The site on this flavin reductase family protein posed a mixed chemical problem. Its strands offered backbone groups in need of hydrogen-bond partners, beside aliphatic and aromatic side chains and a scattering of positive charges. A binder had to cover the greasy surface without leaving polar groups buried and unpaired.

Target sequence: MLEQLPRGAFLSVRAGDKINTMTIGWGAIGCIWFKPVLMVMVRYSRFTYELMEQASEFSVCVPMDNSFKKELGIAGTKSGRDIDKFEELNLTIGPGQATDAPVIDGCGLVYECRTVFRQEMNPEYLDPAIKAKYYADDNYHVLYFGEIVASYKNK

Starting design, an 87-residue minibinder: GEEELLDFLLQFAKPPDKGYTREEKIVFFLEDFVVMARGGFQINFGPQAKPLIKKLFEKYFPKLKKDPDFPFKTLEEALKFLDEVYQ

In silico complex, binder last:
């Protein structure tokens, strides 16, 4: 779908005094457990994974246009272990309105989430073509299911 | 019923400030739907939500069009998008 290429989104998380953001391009939003649930995916290799395992809350900021295309590219490729992505990308962060999760100011649509379930992928259950195409290096995702506790626009 | 489904969909438009009307929440939901789907998120509100969302676009498109950040200039574009992203 050429006219519907994903713009991506920022997943941001705090664990203690550490914060990070990364680009996510896959996820789901819908009704699970009769709750508004946002599911995000984070590969084991990402610094964000380490923080997500300690945190109970996260935010997703979805740009409403292409104004963050460069920042999404860099946040999707560089490690927060090596740089402060917020400073490097000149991203202003603020506190969440309903959670302790960091929120990127001026980005667009914000979802603040409380994690209600997480699941490591079992490679035995992956379709072989999906495994071969996206997980040849064994760098699987962990799935995080967040109840949406606040949603708003932060332009 | 349809009203109960709408009440649930509006849980995805939870502004922390309680000053919003129901109509404003519907407009927020429709904008959020477009933004999330274009952001790459798979939509799963169930099969009954699609025809309701279509009705909401039809009713509220004049208000949505006034937002310069809303990407569709015509209702036809918005409905085509709905069909493409909501299987």
């Amino acid at each position: 779908m050429l006219e519907q290429l994903p713009r991506g989104a920022f997943l941001s998380v705090r664990a203690g005094d550490k914060i990070n953001t990364m680009t996510i391009g896959w996820g789901a939003i819908g009704c699970i457990w009769f709750k508004p649930v946002l599911m995000v995916m984070v590969r084991y290799s990402r610094f964000t994974y380490e923080l997500m395992e300690q945190a109970s809350e996260f935010s997703v900021c979805v740009p409403m246009d292409n104004s963050f295309k460069k920042e999404l590219g860099i946040a999707g490729t560089k490690s927060g272990r090596d740089i402060d992505k917020f400073e490097e990308l000149n991203l202003t962060i603020g506190p969440g309105q309903a959670t302790d999760a960091p929120v990127i100011d001026g980005c667009g649509l914000v979802y603040e989430c409380r994690t209600v379930f997480r699941q490591e992928m079992n490679p035995e259950y992956l379709d072989p073509a999906i495994k071969a195409k996206y997980y040849a290096d064994d760098n699987y995702h962990v799935l995080y299911f967040g109840e949406i506790v606040a949603s708003y626009k932060n332009k | 019923g349809e009203e109960e489904l709408l009440d649930f969909l509006l849980q995805f438009a939870k502004p922390p400030d309680k000053g919003y009307t129901r109509e404003e929440k519907i407009v927020f939901f429709l904008e959020d739907f477009v933004v999330m789907a274009r952001g790459g998120f798979q939509i799963n509100f169930g099969p009954q939500a699609k025809p309701l969302i279509k009705k909401l676009f039809e009713k509220y498109f004049p208000k949505l069009k006034k937002d310069p950040d809303f990407p569709f200039k015509t209702l036809e574009e918005a409905l085509k998008f709905l069909d493409e992203v909501y299987q």

All structures and outcomes here were computed, so each verdict reflects a predicted interface and not a measured affinity.

In the starting model, binder Gln42 and Asn44 paired a short strand with the backbone of target Gly27, Ile29 and Cys31. The binder's first two helices and the loop between them supplied most of the other contacts.

## Step 1: K14Q and F45H

Together, K14Q and F45H left predicted binding to the target about unchanged. In the loop after the binder's first helix, Gln14 did everything lysine had done, hydrogen bonding to the backbone of target Ile148, resting against Val149 and Ala150, and pairing its own backbone with Ser151. This suggested that the positive charge was dispensable. Just past the binder's strand, His45 only grazed target Ile29 and Gly30, where phenylalanine had packed. Neither mutation was kept.

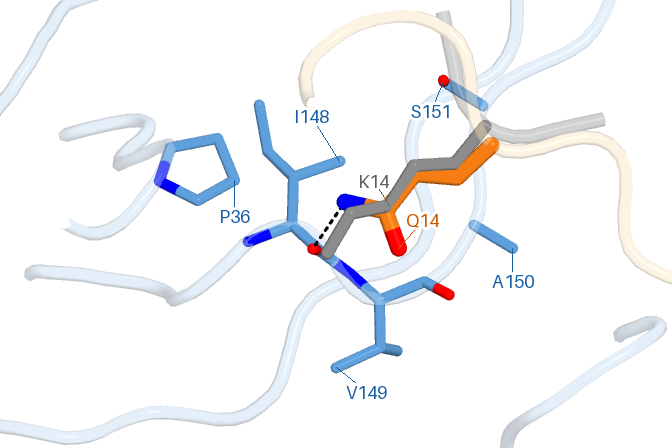
K14Q, with the old side chain in gray, the new one in orange, and target residues including Ile148, Val149, Ala150 and Ser151 in blue. Only one of the repeated predictions is pictured each time, with dashes for its possible hydrogen bonds; the text follows the consensus of the predictions, so the two can differ.

## Step 2: A13L, D32V and N44F

Versus the best design so far, the A13L, D32V and N44F variant was predicted to be the weaker binder. It could not be placed reliably on the target, leaving only the old contacts as clues. Binder Ala13 had skimmed target Ser151, Asp32 in the second helix had leaned on target Leu109, and Asn44 had paired with target Ile29 and Cys31. A bulky ring may have disturbed the strand pairing, or valine the helix, but these could not be separated. All three were dropped.

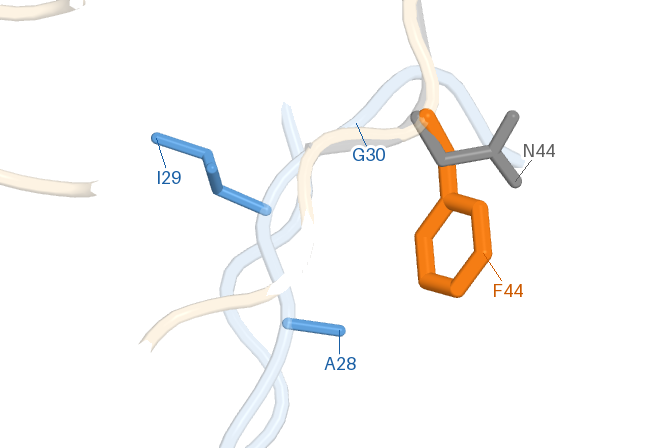
N44F beside target Ala28, Ile29 and Gly30.

## Step 3: G39S and E84K

Computed binding strength for the G39S and E84K variant seemed level with the best design so far. At the end of the binder's second helix, Ser39 stayed as loosely associated with target Arg7, Gly8, Gly25 and Val62 as glycine had been. In the fourth helix, Lys84 gave up glutamate's faint contact with target Met1. Binder Phe45 also came away from target Ile29. The starting design stayed in place.

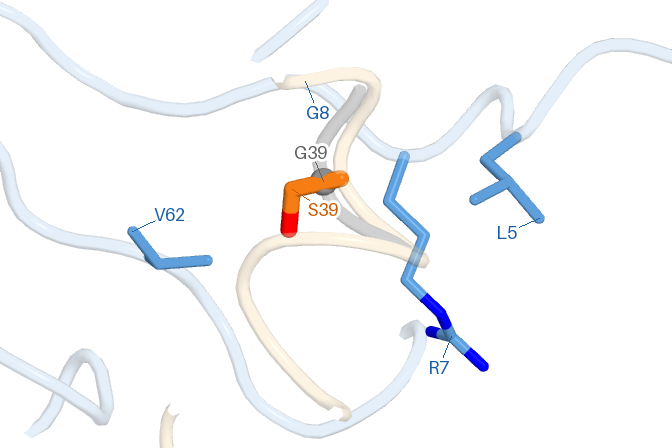
G39S among target Leu5, Arg7, Gly8 and Val62.

## Step 4: E84Q

What E84Q produced in the model was essentially unaltered binding. Binder residue 84 traded a glancing contact with target Met1 for one with Leu2, consistent with a peripheral position. Elsewhere, binder Asp32 gained a salt bridge to target Lys153, and binder Gly39 a backbone hydrogen bond to target Gly8, with no evident benefit. The mutation was set aside.

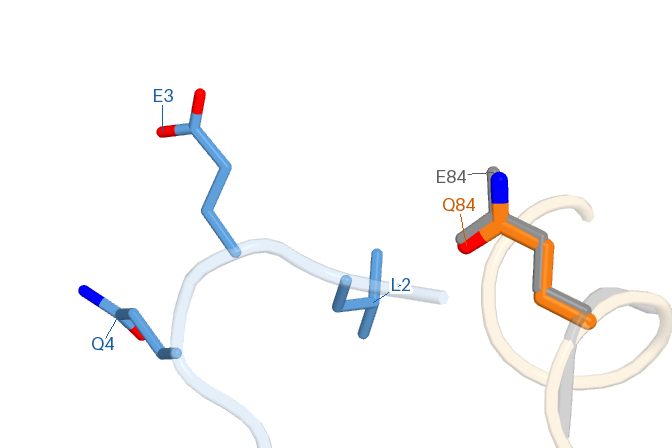
E84Q near target Leu2, Glu3 and Gln4.

## Step 5: E31N and D69I

Under the E31N and D69I variant, interaction with the target was predicted to be disfavoured. No dependable bound arrangement emerged. Glu31, in the binder's second helix, had formed a salt bridge with target Lys153, while binder loop residue Asp69 had bridged to target Lys155 and rested on Met64. Removing both carboxylates plausibly cost the charge match with these lysines, although neither was tested alone. Both acids were retained.

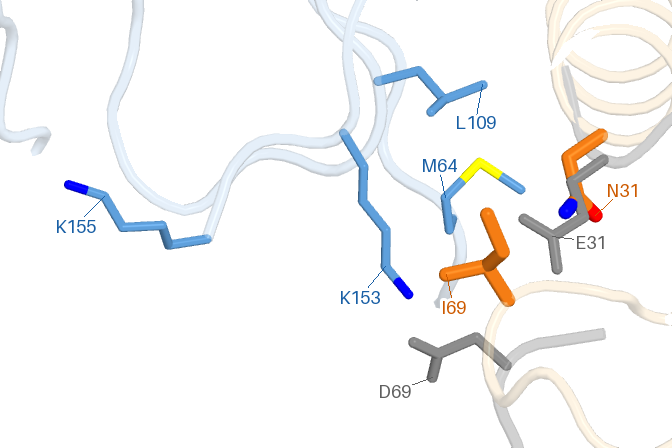
D69I and E31N with target Met64, Leu109, Lys153 and Lys155.

## Step 6: G39A and F72L

G39A with F72L strengthened predicted binding to the target. The contacts did little to explain why. Binder Ala39 still only brushed target Arg7, Gly8, Gly25 and Val62, and Leu72, in a binder loop, just reached target Leu2. Binder Met36 shifted from target Leu109 to Val62, and binder Phe45 left target Ile29. Alanine may have steadied the helix, or leucine may have adjusted the binder's own packing. Both mutations were carried forward.

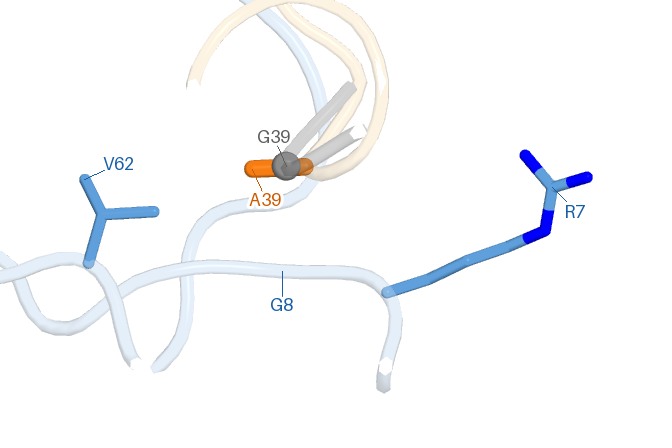
G39A next to target Arg7, Gly8 and Val62.

## Step 7: Q11I and G40T

Against the best design so far, the Q11I and G40T variant was modelled as the weaker binder. Its position on the target was uncertain. Gln11, in the binder's first helix, had lain against target Pro36, and Gly40, linking the second helix to the strand, had sat near target Gly25, Trp26 and Gly27. Glycine allows turns that branched threonine makes poorly, which offered one explanation, though Q11I could also have contributed. The pair was discarded.

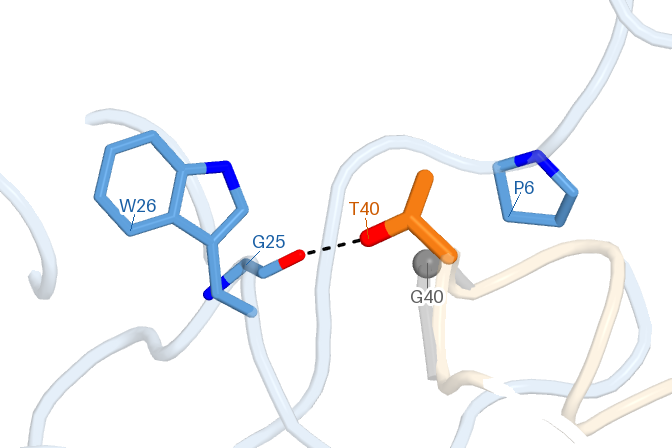
G40T with target Pro6, Gly25 and Trp26.

## Step 8: F28Y and D67T

Predicted binding strength for the F28Y and D67T variant seemed on a par with the best design so far. In the binder's second helix, Tyr28 added hydrogen bonds to the backbone of target Ser151, Tyr152 and Lys153 but lost phenylalanine's contact with Leu109. Binder loop residue 67 lost its salt bridge to target Lys153, while binder Asp32 picked one up and left target Tyr111. Gains and losses may have cancelled, and neither mutation was kept.

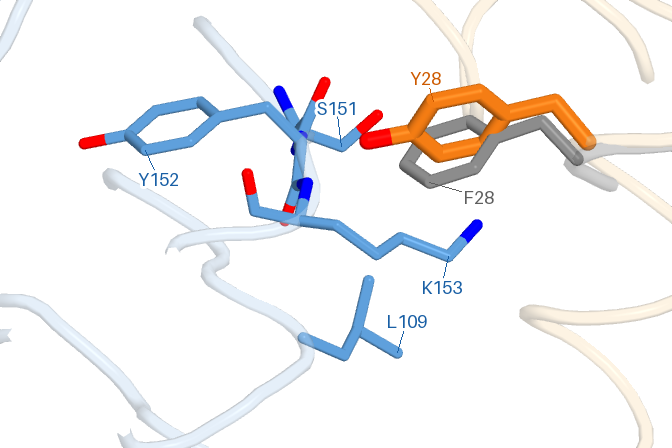
F28Y against target Leu109, Ser151, Tyr152 and Lys153.

## Step 9: Q11S and P16V

What Q11S and P16V produced was weaker predicted binding. The binder's shorter Ser11 scarcely reached target Pro36. In the following loop, Val16 kept proline's contact with target Gln97 but exchanged Tyr152 for Ala150. Binder Phe8 and Phe28 also lost their packing on target Phe34 and Lys153, respectively, which hinted at a wider loosening that either mutation could have caused. Both were rejected.

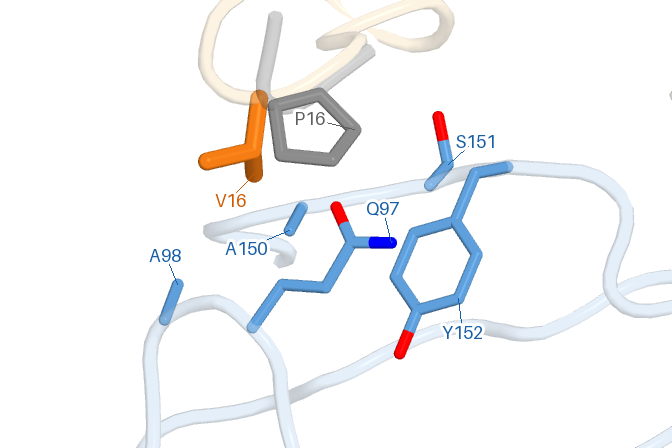
P16V near target Gln97, Ala98, Ala150 and Tyr152.

## Step 10: K14L, G40L and E77I

Under the K14L, G40L and E77I variant, the computed interaction was strongly disfavoured. The model gave no trustworthy placement. Leucine at binder position 14 had no polar tip to offer the backbone of target Ile148, and leucine at 40 put bulk into the turn before the binder's strand. Glu77, in the fourth helix, had only skirted target Leu2. The first two seemed the likelier causes, and none of the three was kept.

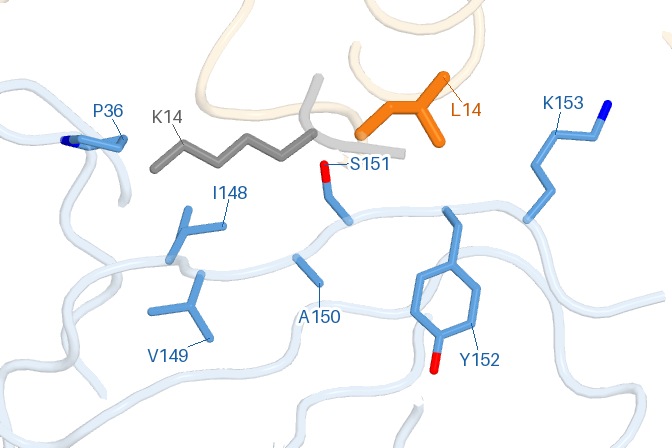
K14L, with the variant laid onto the earlier design's pose, beside target Pro36 and Ile148 through Lys153.

## Step 11: K14L

K14L alone weakened predicted binding to the target. Binder Leu14 kept a backbone hydrogen bond to target Ser151 but lost the backbone pairing with it, the bond to Ile148, and the packing on Val149 and Ala150. Binder Phe8, Gln11 and Met36 also shed contacts, although binder Arg38 gained a hold on target Arg7. Since glutamine had preserved lysine's contacts, the position appeared to need a long side chain that could donate a hydrogen bond. Lys14 stayed.

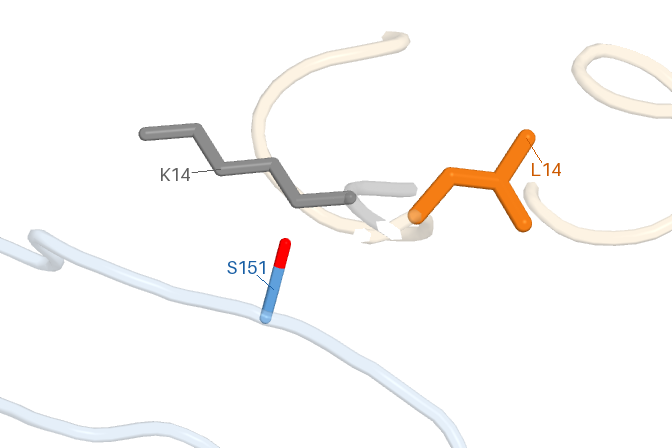
K14L and target Ser151, with the old binder laid onto the new pose.

## Step 12: P16A

Versus the best design so far, the P16A variant was expected to be the weaker binder. Binder Ala16 still met target Gln97 but no longer Tyr152, and nearby binder Lys14 slipped off target Val149 and Ala150. Alanine offered neither proline's rigidity nor much hydrophobic surface, so the loop probably sat less snugly. The mutation was dropped.

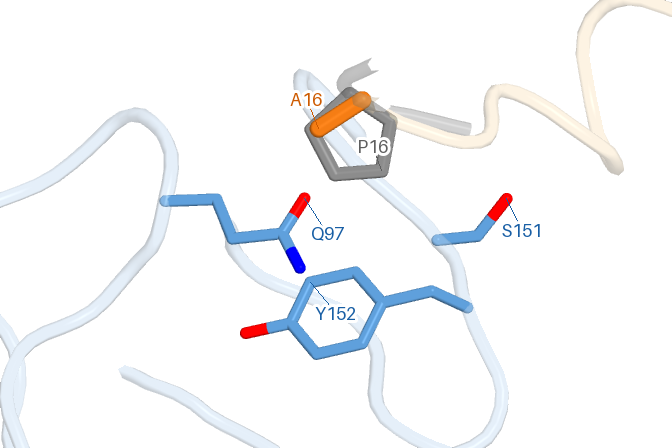
P16A with target Gln97, Ser151 and Tyr152.

## Step 13: F41L

Modelled binding strength for the F41L variant seemed lower than for the best design so far. No reliable complex was found. From the binder's strand, Phe41 had nestled among target Ile24, Gly27, Ala28 and Leu38. Leucine is also hydrophobic, so this patch apparently depended on the size or flat shape of the ring. Phe41 was retained.

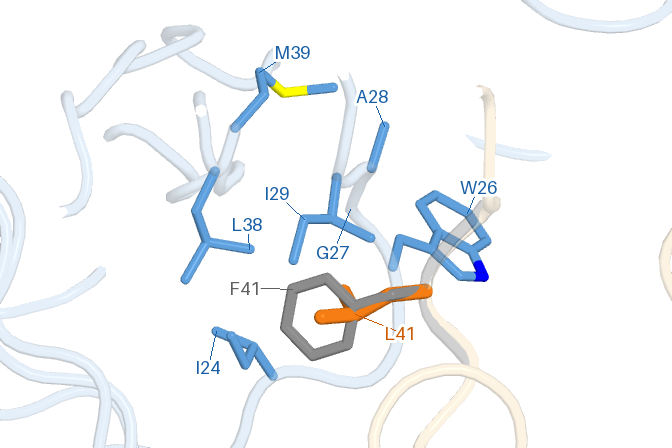
F41L among target residues including Ile24, Gly27, Ala28 and Leu38.

## Step 14: A39S

What A39S produced was much tighter predicted binding. Where alanine had made only slight contacts, binder Ser39 formed a backbone-to-backbone hydrogen bond with target Gly8. Binder Phe41 also reached target Ala9, and binder Glu31 settled against target Met64.

The new bond did not involve the hydroxyl, so serine may have acted by repositioning the end of the helix. That bond was not a full explanation, having appeared without benefit in step 4. Serine had also brought no gain in step 3, alongside Lys84 and Phe72, so its value seemed to depend on the rest of the binder. A39S was carried forward.

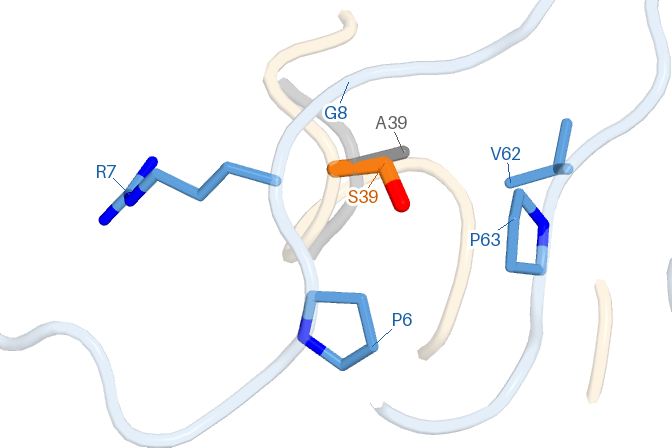
A39S beside target Pro6, Arg7, Gly8, Val62 and Pro63.

## Step 15: P16L, D32A and F45Y

Under the P16L, D32A and F45Y variant, interaction with the target was predicted to be favoured. Binder Leu16 gave up target Tyr152 but covered Gln97, Ala98 and Ala150, and the backbones of binder residues 16 and 17 both hydrogen bonded to target Gln97. Binder Ala32 lost aspartate's hydrogen bond to target Tyr111, while binder Met36 regained target Leu109. Binder Tyr45 lay on target Gly30 but no longer Ile29.

Valine and alanine at position 16 had also lost target Tyr152, so leucine's longer reach may have compensated where theirs could not. Its contribution was not isolated, however. All three mutations were kept.

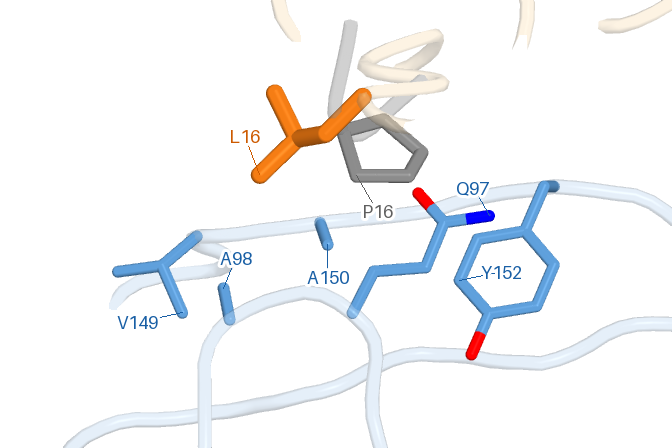
P16L with target Gln97, Ala98, Val149, Ala150 and Tyr152.

## The resulting design

The overall best design carried P16L, D32A, G39S, F45Y and F72L, and was predicted, with a confidently modelled interface, to bind far better than the start.

Final sequence: GEEELLDFLLQFAKPLDKGYTREEKIVFFLEAFVVMARSGFQINYGPQAKPLIKKLFEKYFPKLKKDPDFPLKTLEEALKFLDEVYQ

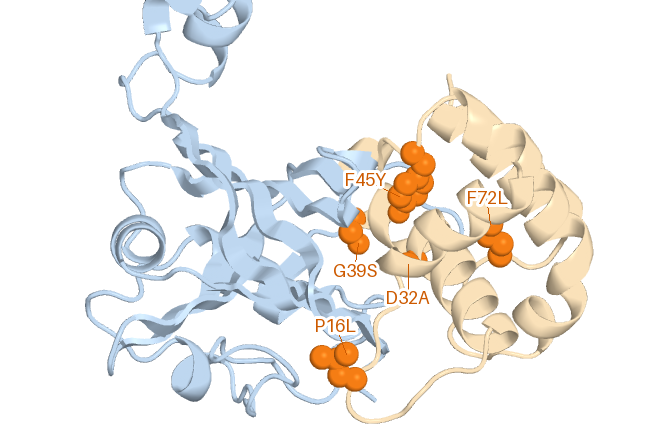
The whole final complex, with the target in pale blue, the binder in pale orange, and the side chains that differ from the start as orange spheres.

The predictions favoured a binder that paired backbone with backbone and surrounded those bonds with hydrophobic packing. Binder Gln42 and Asn44 ran along the target strand from Gly27 to Cys31, anchored by an aromatic ring at binder position 41. Binder Phe8, Phe12, Phe28, Val35 and Met36 covered the nearby nonpolar surface, though of these only Phe28 was varied.

The favoured side chains elsewhere on the binder were a long hydrogen-bond donor at 14, proline or leucine at 16, and, in the later background, serine at 39. Evidence from combined mutations also supported acids at 31 and 69 facing the target's lysines, glutamine at 11 and glycine at 40, while positions 45 and 84 appeared tolerant. The predictions argued against leucine at 14 or 41 and alanine at 16 and, less certainly, against bulk at 40 or 44 and removing both acids at once.